# Fitting a minibinder to a DUF2141 protein

How can one small protein cover both a greasy helix and a neighbouring sheet whose loops are rich in lysine? That was the chemical problem posed by this site on a bacterial DUF2141 domain-containing protein. The binder had 93 residues, arranged as two helices joined by a loop. Its structures and binding effects, however believable, were computed and never measured.

The target sequence: MKDISILFMMYFIIISNAIFSQTKENENKNYGTLIILITGLENNNGEVQMGLFNSAESYKGKKPKYLGAIMKVSNQKVEWKLENIPFGDYAIKAFHDENSNNEIDTNFLGIPTEKYGFSNNDRSLFGPPSYEDAKFKFNSVEMKTEIILK

The starting binder: MVLRLYIRAVRLFFRVMRYRARIRRLKRKIERKEERLQRKYGGRDPWRYRESIRMEQEIHRDEVRLHNMLERAERMQTAFNILALTVIYLLMQ

This is the structural model for those sequences.
């Protein structure tokens, strides 16, 4: 009688812990607050459109961005506060959509004519920085970073 | 007293199993939303942020909820492990 009851309880422990082990890896993530300040704006017209990318593929447009925001400009700047962001590697793109057309304006060569910027404030002589150049590590409870549109 | 604790342990086991089923359903929900987001907005113009933002935010909120549920499931599992081992110890006396 007791032996059977013990075997059932041992079975319950074994089964539930096996299922728990299958899901444990997701519980090791650390989270923090990322604060993104957009500066270099010449006016308060329109909005700033911003994207947070968590992979090279998303940065290149092959996958959707991780998170995004469209915010009105106030005092020639925009602050984007992102709570509950897992630690990891990220890149940021932003542009000032002055006429609210929901696109970055370009000339006939495909070169942007509106102000734009990238994380690490890196600019290549030959176009936008690569994901590796714009990539930064987010690994603190709170991090502030500034993107200067040019 | 042992019978009462045994019954509590069995009830907690099933509660843990039901809660983990809810976690699995949330994981599948997130996966479906990610697949939908990929189909609608994957490979699109990298400067078109407006249309996908709501879906991205929904997925993010669900991911935060999933994290909180996983933490709670760990606490429930620990509580069950302690109770179940206590029951085994008492039955062996």
């Amino acid at each position: 009688m007791k032996d059977i009851s013990i075997l059932f309880m041992m079975y319950f422990i074994i089964i539930s812990n096996a299922i728990f082990s299958q899901t444990k890896e997701n519980e090791n993530k650390n989270y923090g607050t990322l604060i993104i300040l957009i500066t270099g704006l010449e006016n308060n017209n329109g909005e700033v459109q911003m994207g947070l990318f968590n992979s090279a593929e998303s940065y290149k447009g092959k996958k959707p961005k991780y998170l995004g925001a469209i915010m009105k400009v106030s005092n020639q700047k925009v602050e984007w506060k992102l709570e509950n962001i897992p630690f990891g590697d990220y890149a940021i793109k932003a542009f000032h959509d002055e006429n609210s057309n929901n696109e970055i304006d370009t000339n006939f060569l495909g070169i942007p004519t509106e102000k734009y910027g990238f994380s690490n404030n890196d600019r290549s002589l030959f176009g936008p920085p690569s994901y590796e150049d714009a990539k930064f590590k987010f690994n603190s409870v709170e991090m502030k970073t500034e993107i200067i549109l040019k | 007293m042992v019978l009462r604790l045994y019954i509590r342990a069995v009830r907690l086991f099933f509660r843990v199993m039901r809660y983990r089923a809810r976690i699995r359903r949330l994981k599948r929900k997130i996966e479906r939303k990610e697949e939908r987001l990929q189909r609608k907005y994957g490979g699109r113009d990298p400067w078109r942020y407006r249309e996908s933002i709501r879906m991205e935010q929904e997925i993010h909120r669900d991911e935060v909820r999933l994290h909180n549920m996983l933490e709670r499931a760990e606490r429930m599992q620990t509580a069950f492990n302690i109770l179940a081992l206590t029951v085994i110890y008492l039955l062996m006396q």

Each step made one replacement in the parent sequence, meaning the best design up to that point.

## Leu37Phe

We began in the binder's first helix, where Leu37 rested against the target's Pro64. The replacement under evaluation was Leu37Phe, and the resulting binder was predicted to be about as tight as the parent sequence. The ring also lay against Pro64, now joined by binder Tyr41. The added packing apparently offered little, and leucine stayed.

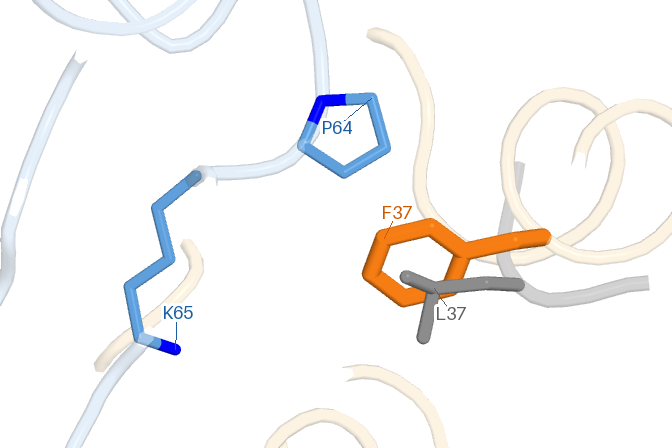
Leu37Phe, with the old side chain in gray, the new one in orange, and target Pro64 and Lys65 in blue. The close-ups each come from a single predicted structure, whose polar contacts are dashed; the description keeps to bonds found in a majority of the models.

## Glu63Asp

Glu63, in the binder's second helix, only grazed target Tyr66. Glu63Asp yielded a binder expected to grip about as firmly as the parent sequence. The shorter acid formed a salt bridge with target Lys29, but such pairs often barely repay the cost of shedding water, which may have applied here. Glutamate was retained.

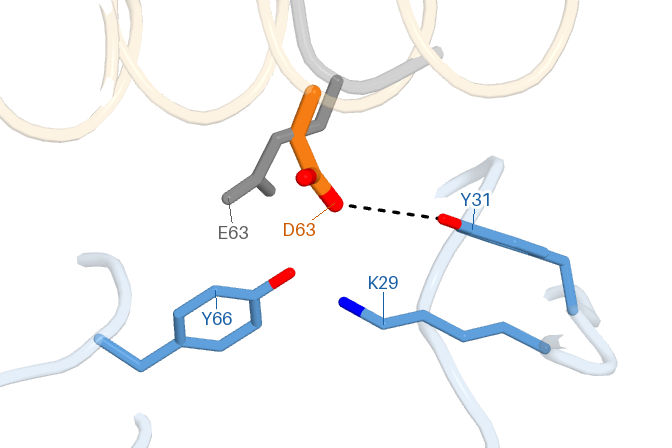
Glu63Asp beside target Lys29, Tyr31 and Tyr66.

## Tyr49Phe

Near the start of the second helix, binder Tyr49 had no lasting contact with the target. When binding was examined for Tyr49Phe, the prediction was a gain over the parent sequence.

Phe49 settled among target Gln49, Met50, Gly51, Phe53, Lys65, Lys93 and Phe95, and its backbone hydrogen-bonded to Lys65. Binder Trp47 also reached target Tyr116. In exchange, binder Glu56 lost its hydrogen bond to the backbone of target Gly68, and binder Glu74 its salt bridge to target Lys24.

Tyrosine differs from phenylalanine only by a hydroxyl, which is costly to bury without a partner. Removing it probably let the ring enter this largely nonpolar patch. Tyr49Phe was carried forward.

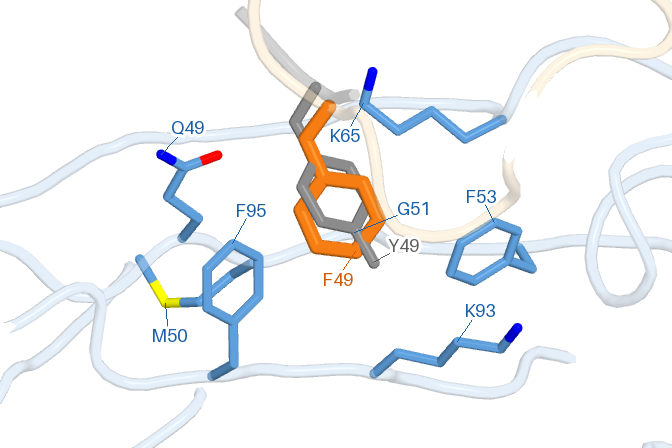
Tyr49Phe with target Gln49, Met50, Gly51, Phe53, Lys65, Lys93 and Phe95.

## Ile53Tyr

One turn along, binder Ile53 lay across the target strand at Gly68, Ala69 and Ile70. With Ile53Tyr under test, the binder was modelled as looser than the parent sequence.

Tyrosine kept Gly68 and Ile70 but lost Ala69. Although some contacts appeared elsewhere, binder Phe49 gave up its hydrogen bond to target Lys65 and its packing against Lys93. The larger side chain may have unsettled that neighbour, and isoleucine stayed.

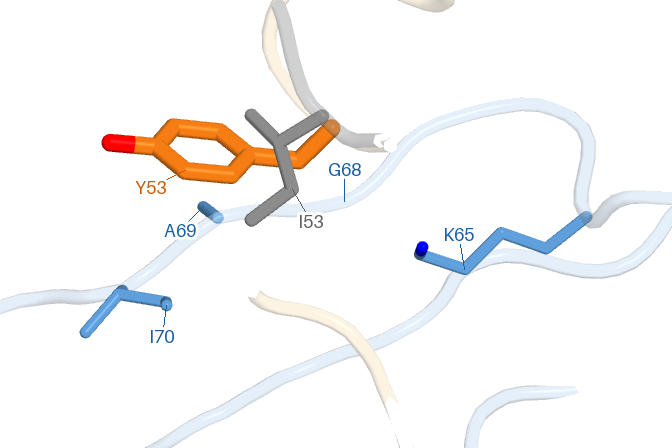
Ile53Tyr with target Lys65, Gly68, Ala69 and Ile70.

## Val10Ala

In the first helix, binder Val10 touched target Phe12. Val10Ala gave a design whose computed grip roughly matched that of the parent sequence. Alanine merely brushed target Met9 and Phe12, suggesting that valine's contact had contributed little. The replacement was set aside.

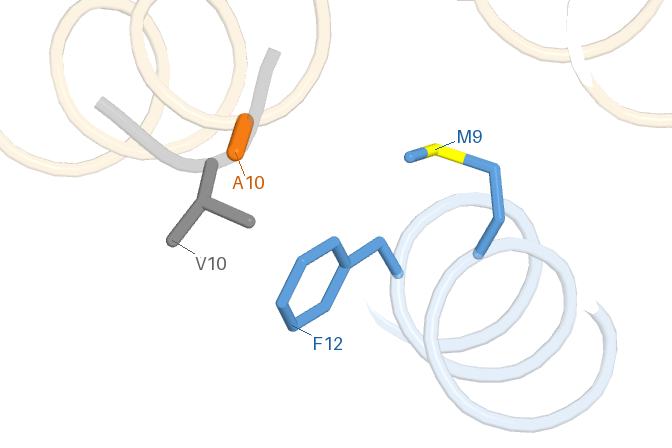
Val10Ala near target Met9 and Phe12.

## Leu91Met

Near the binder's C-terminus, Leu91 leaned on target Ser5 and Ile6. For Leu91Met, predicted binding came out about level with the parent sequence. Methionine kept Ile6 and traded Ser5 for target Lys2, while binder Glu74 regained its salt bridge to target Lys24. One hydrophobic side chain seemed to serve as well as the other, and leucine remained.

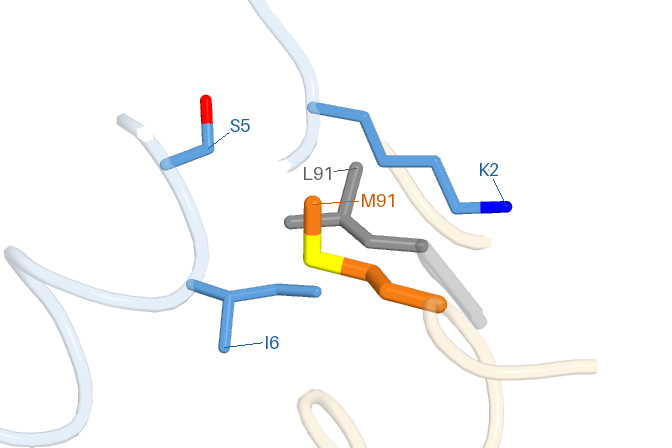
Leu91Met with target Lys2, Ser5 and Ile6.

## Tyr6Ser

Early in the first helix, binder Tyr6 sat against target Ser5 and Met9 and hydrogen-bonded to the Ser5 backbone. Here Tyr6Ser was evaluated, and the binder was predicted to be about as tight as the parent sequence. Serine scarcely reached Met9, and binder Phe80 lost touch with that methionine. These contacts appeared dispensable, but the replacement was not adopted.

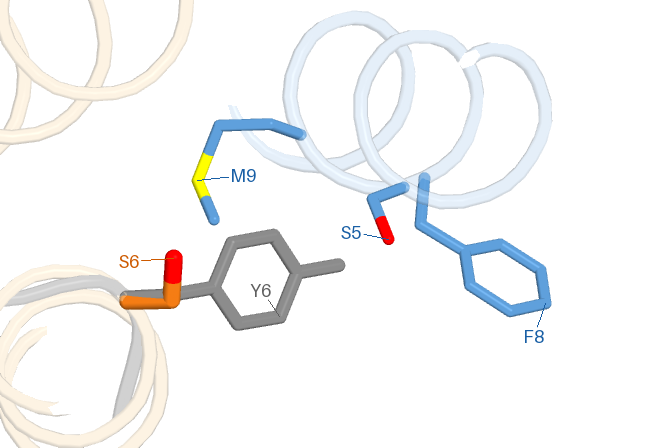
Tyr6Ser near target Ser5, Phe8 and Met9.

## Leu85Lys

Late in the second helix, binder Leu85 met target Ile13. Leu85Lys produced a binder expected to hold on about as firmly as the parent sequence. Lysine made only glancing contact with Ile13, perhaps leaving its charge in water at the interface's edge. Leucine was kept.

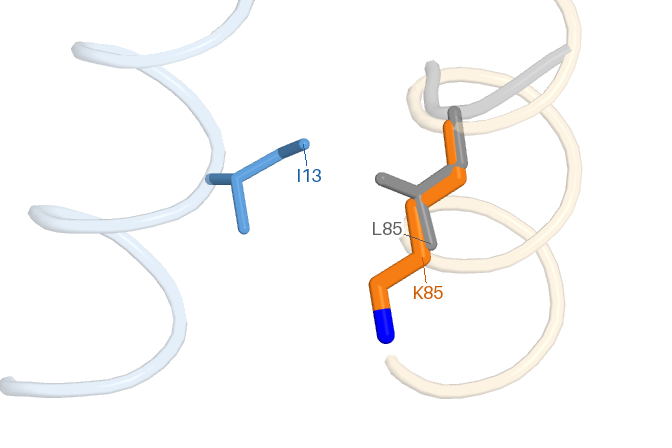
Leu85Lys beside target Ile13.

## Arg20Leu

Arg20, midway along the binder's first helix, lay against target Phe20. Binding was examined for Arg20Leu, and the computed result was a large gain over the parent sequence.

Leucine nestled against target Ile19, Phe20 and Thr23. Farther along, binder Ile23 now touched Thr23, while binder Lys27 hydrogen-bonded to the Thr23 backbone and formed a salt bridge with target Glu27. A compact hydrocarbon probably suited this greasy patch better than a long, charged side chain, letting more of the helix engage. Arg20Leu joined Tyr49Phe in the parent sequence.

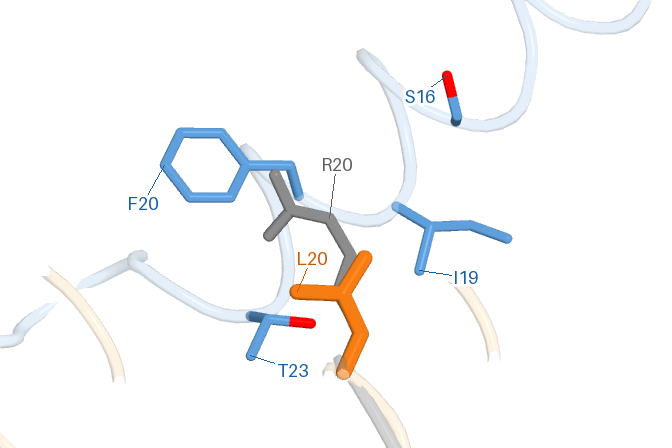
Arg20Leu with target Ser16, Ile19, Phe20 and Thr23.

## Ala9Tyr

Binder Ala9, in the first helix, sat against target Met9. Ala9Tyr came under evaluation, and the resulting binder was predicted to be looser than the parent sequence.

Tyrosine still touched Met9 and hydrogen-bonded to its backbone, but the surroundings shifted. Binder Tyr6 left target Ser5, binder Phe80 exchanged target Met9 for Ser16, and binder Val87 picked up Met9. Since similar losses had been tolerated with Tyr6Ser, crowding by the new ring seemed the likelier cause. Alanine stayed.

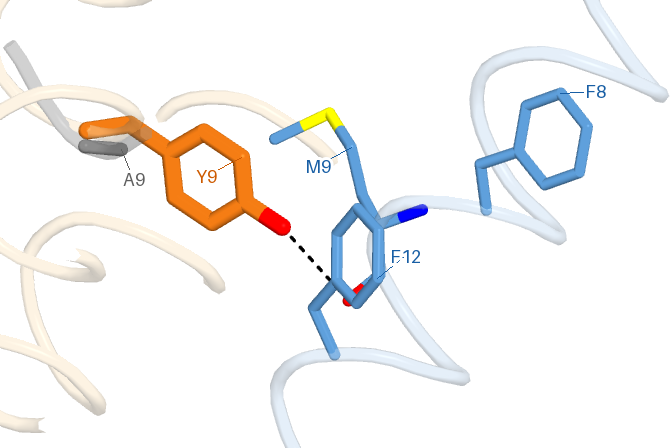
Ala9Tyr with target Phe8, Met9 and Phe12.

## Phe13Leu

A turn away, binder Phe13 covered target Phe12, Ile15 and Ser16. Phe13Leu yielded a modelled grip about as firm as that of the parent sequence. Leucine kept only Phe12, so a smaller hydrophobic contact apparently sufficed. The parent sequence was unchanged.

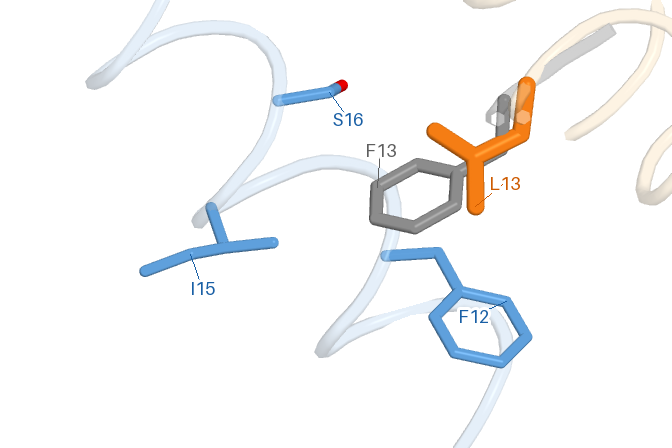
Phe13Leu with target Phe12, Ile15 and Ser16.

## Glu56Met

In the second helix, binder Glu56 lay alongside target Lys65 and formed a salt bridge with it. For Glu56Met, the binding prediction was a loss relative to the parent sequence.

Methionine touched target Lys65 and Leu67 but could not pair with the charge. Binder Trp47 traded target Ile104 and Phe118 for Phe53, and binder Phe49 lost target Gln49. The salt bridge may have helped position those rings as well as attracting the lysine. Glutamate was retained.

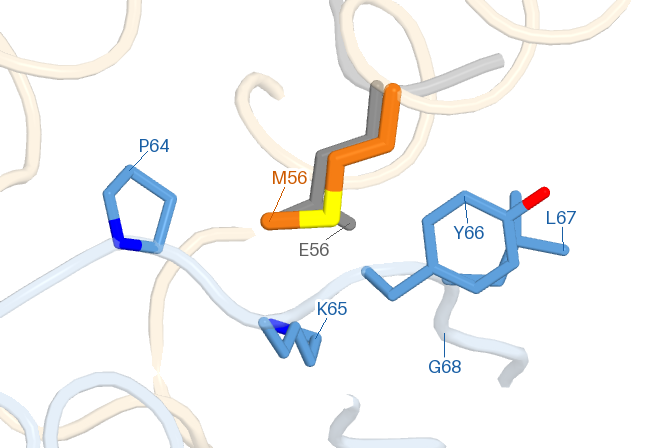
Glu56Met along the target stretch from Pro64 to Gly68.

## Glu63Gln

Binder Glu63 now skimmed target Tyr31 and Tyr66. The candidate was Glu63Gln, and it was computed to bind about as tightly as the parent sequence. Glutamine made the same faint contacts, while binder Pro46 reached target Gly61. The charge here seemed unimportant, and the replacement was left behind.

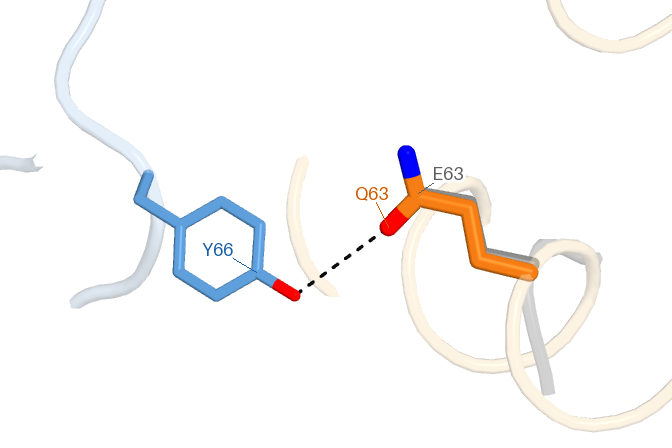
Glu63Gln beside target Tyr66.

## Leu37Trp

Binder Leu37 still rested on target Pro64. Leu37Trp gave a binder expected to grip less firmly than the parent sequence.

Tryptophan reached target Lys63 as well as Pro64, and binder Arg50 gained a salt bridge to target Glu47. However, binder Gln38 lost Lys63, and the binder's loop lost backbone hydrogen bonds from Gly43 to target Lys62 and from Arg44 to target Gly61. Phenylalanine had been tolerated in the starting design, so the still bulkier indole probably displaced the loop. Leucine remained.

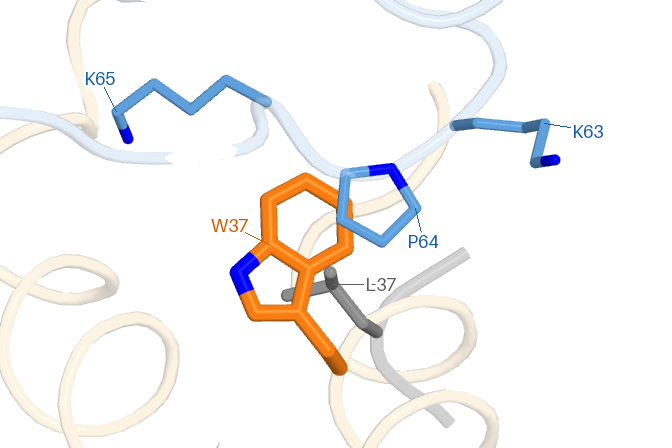
Leu37Trp with target Lys63, Pro64 and Lys65.

## Tyr6Phe

Binder Tyr6 still contacted target Ser5 and Met9, with its hydrogen bond to the Ser5 backbone. When binding was examined for Tyr6Phe, the prediction was rough parity with the parent sequence. The ring kept its packing without the hydrogen bond, which again appeared dispensable. Tyrosine stayed.

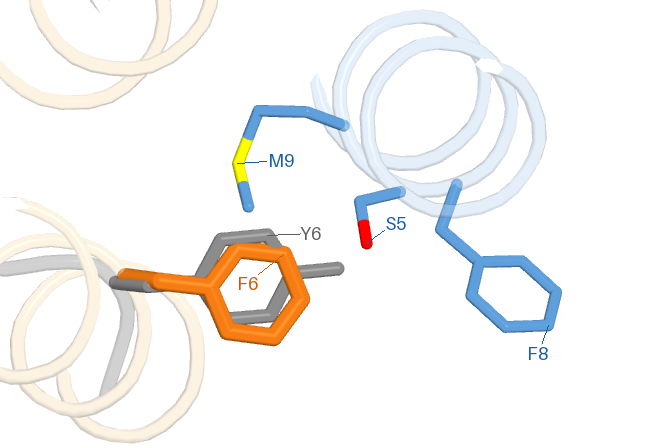
Tyr6Phe near target Ser5, Phe8 and Met9.

## Tyr49Phe with Arg20Leu

The best design overall carried Tyr49Phe and Arg20Leu. It was predicted to bind far better than the start, and its interface was modelled with confidence.

The final binder: MVLRLYIRAVRLFFRVMRYLARIRRLKRKIERKEERLQRKYGGRDPWRFRESIRMEQEIHRDEVRLHNMLERAERMQTAFNILALTVIYLLMQ

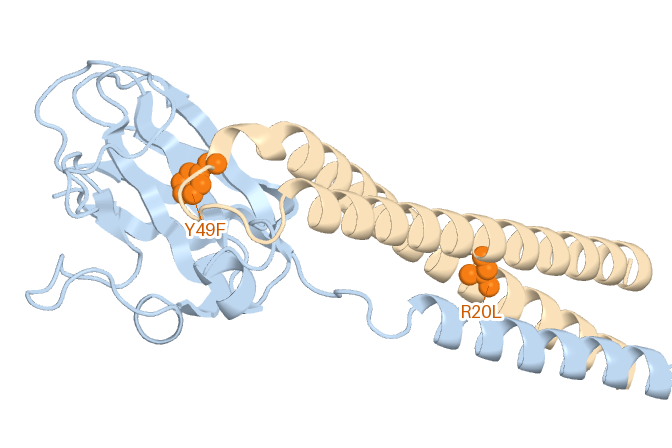
The whole final complex, with the target in pale blue, the binder in pale orange, and binder Leu20 and Phe49 as orange spheres.

So what did this target want? The predictions favored nonpolar side chains matched to the space available: phenylalanine at binder position 49 against the sheet, and leucine at position 20 against the helix. They also favored keeping the binder's small Ala9, branched Ile53 and acidic Glu56, the last paired with target Lys65. Binder Trp47, His60, Gln77 and Phe80 made broad contacts too, although no step tested them. Positions 6, 10, 13, 63, 85 and 91 tolerated what was tried without benefiting.

The predictions argued against a tyrosine hydroxyl at position 49, arginine at 20, bulky tyrosine at 9 or 53, trading the acid at 56 for methionine, and anything at 37 large enough to disturb the loop's backbone hydrogen bonds.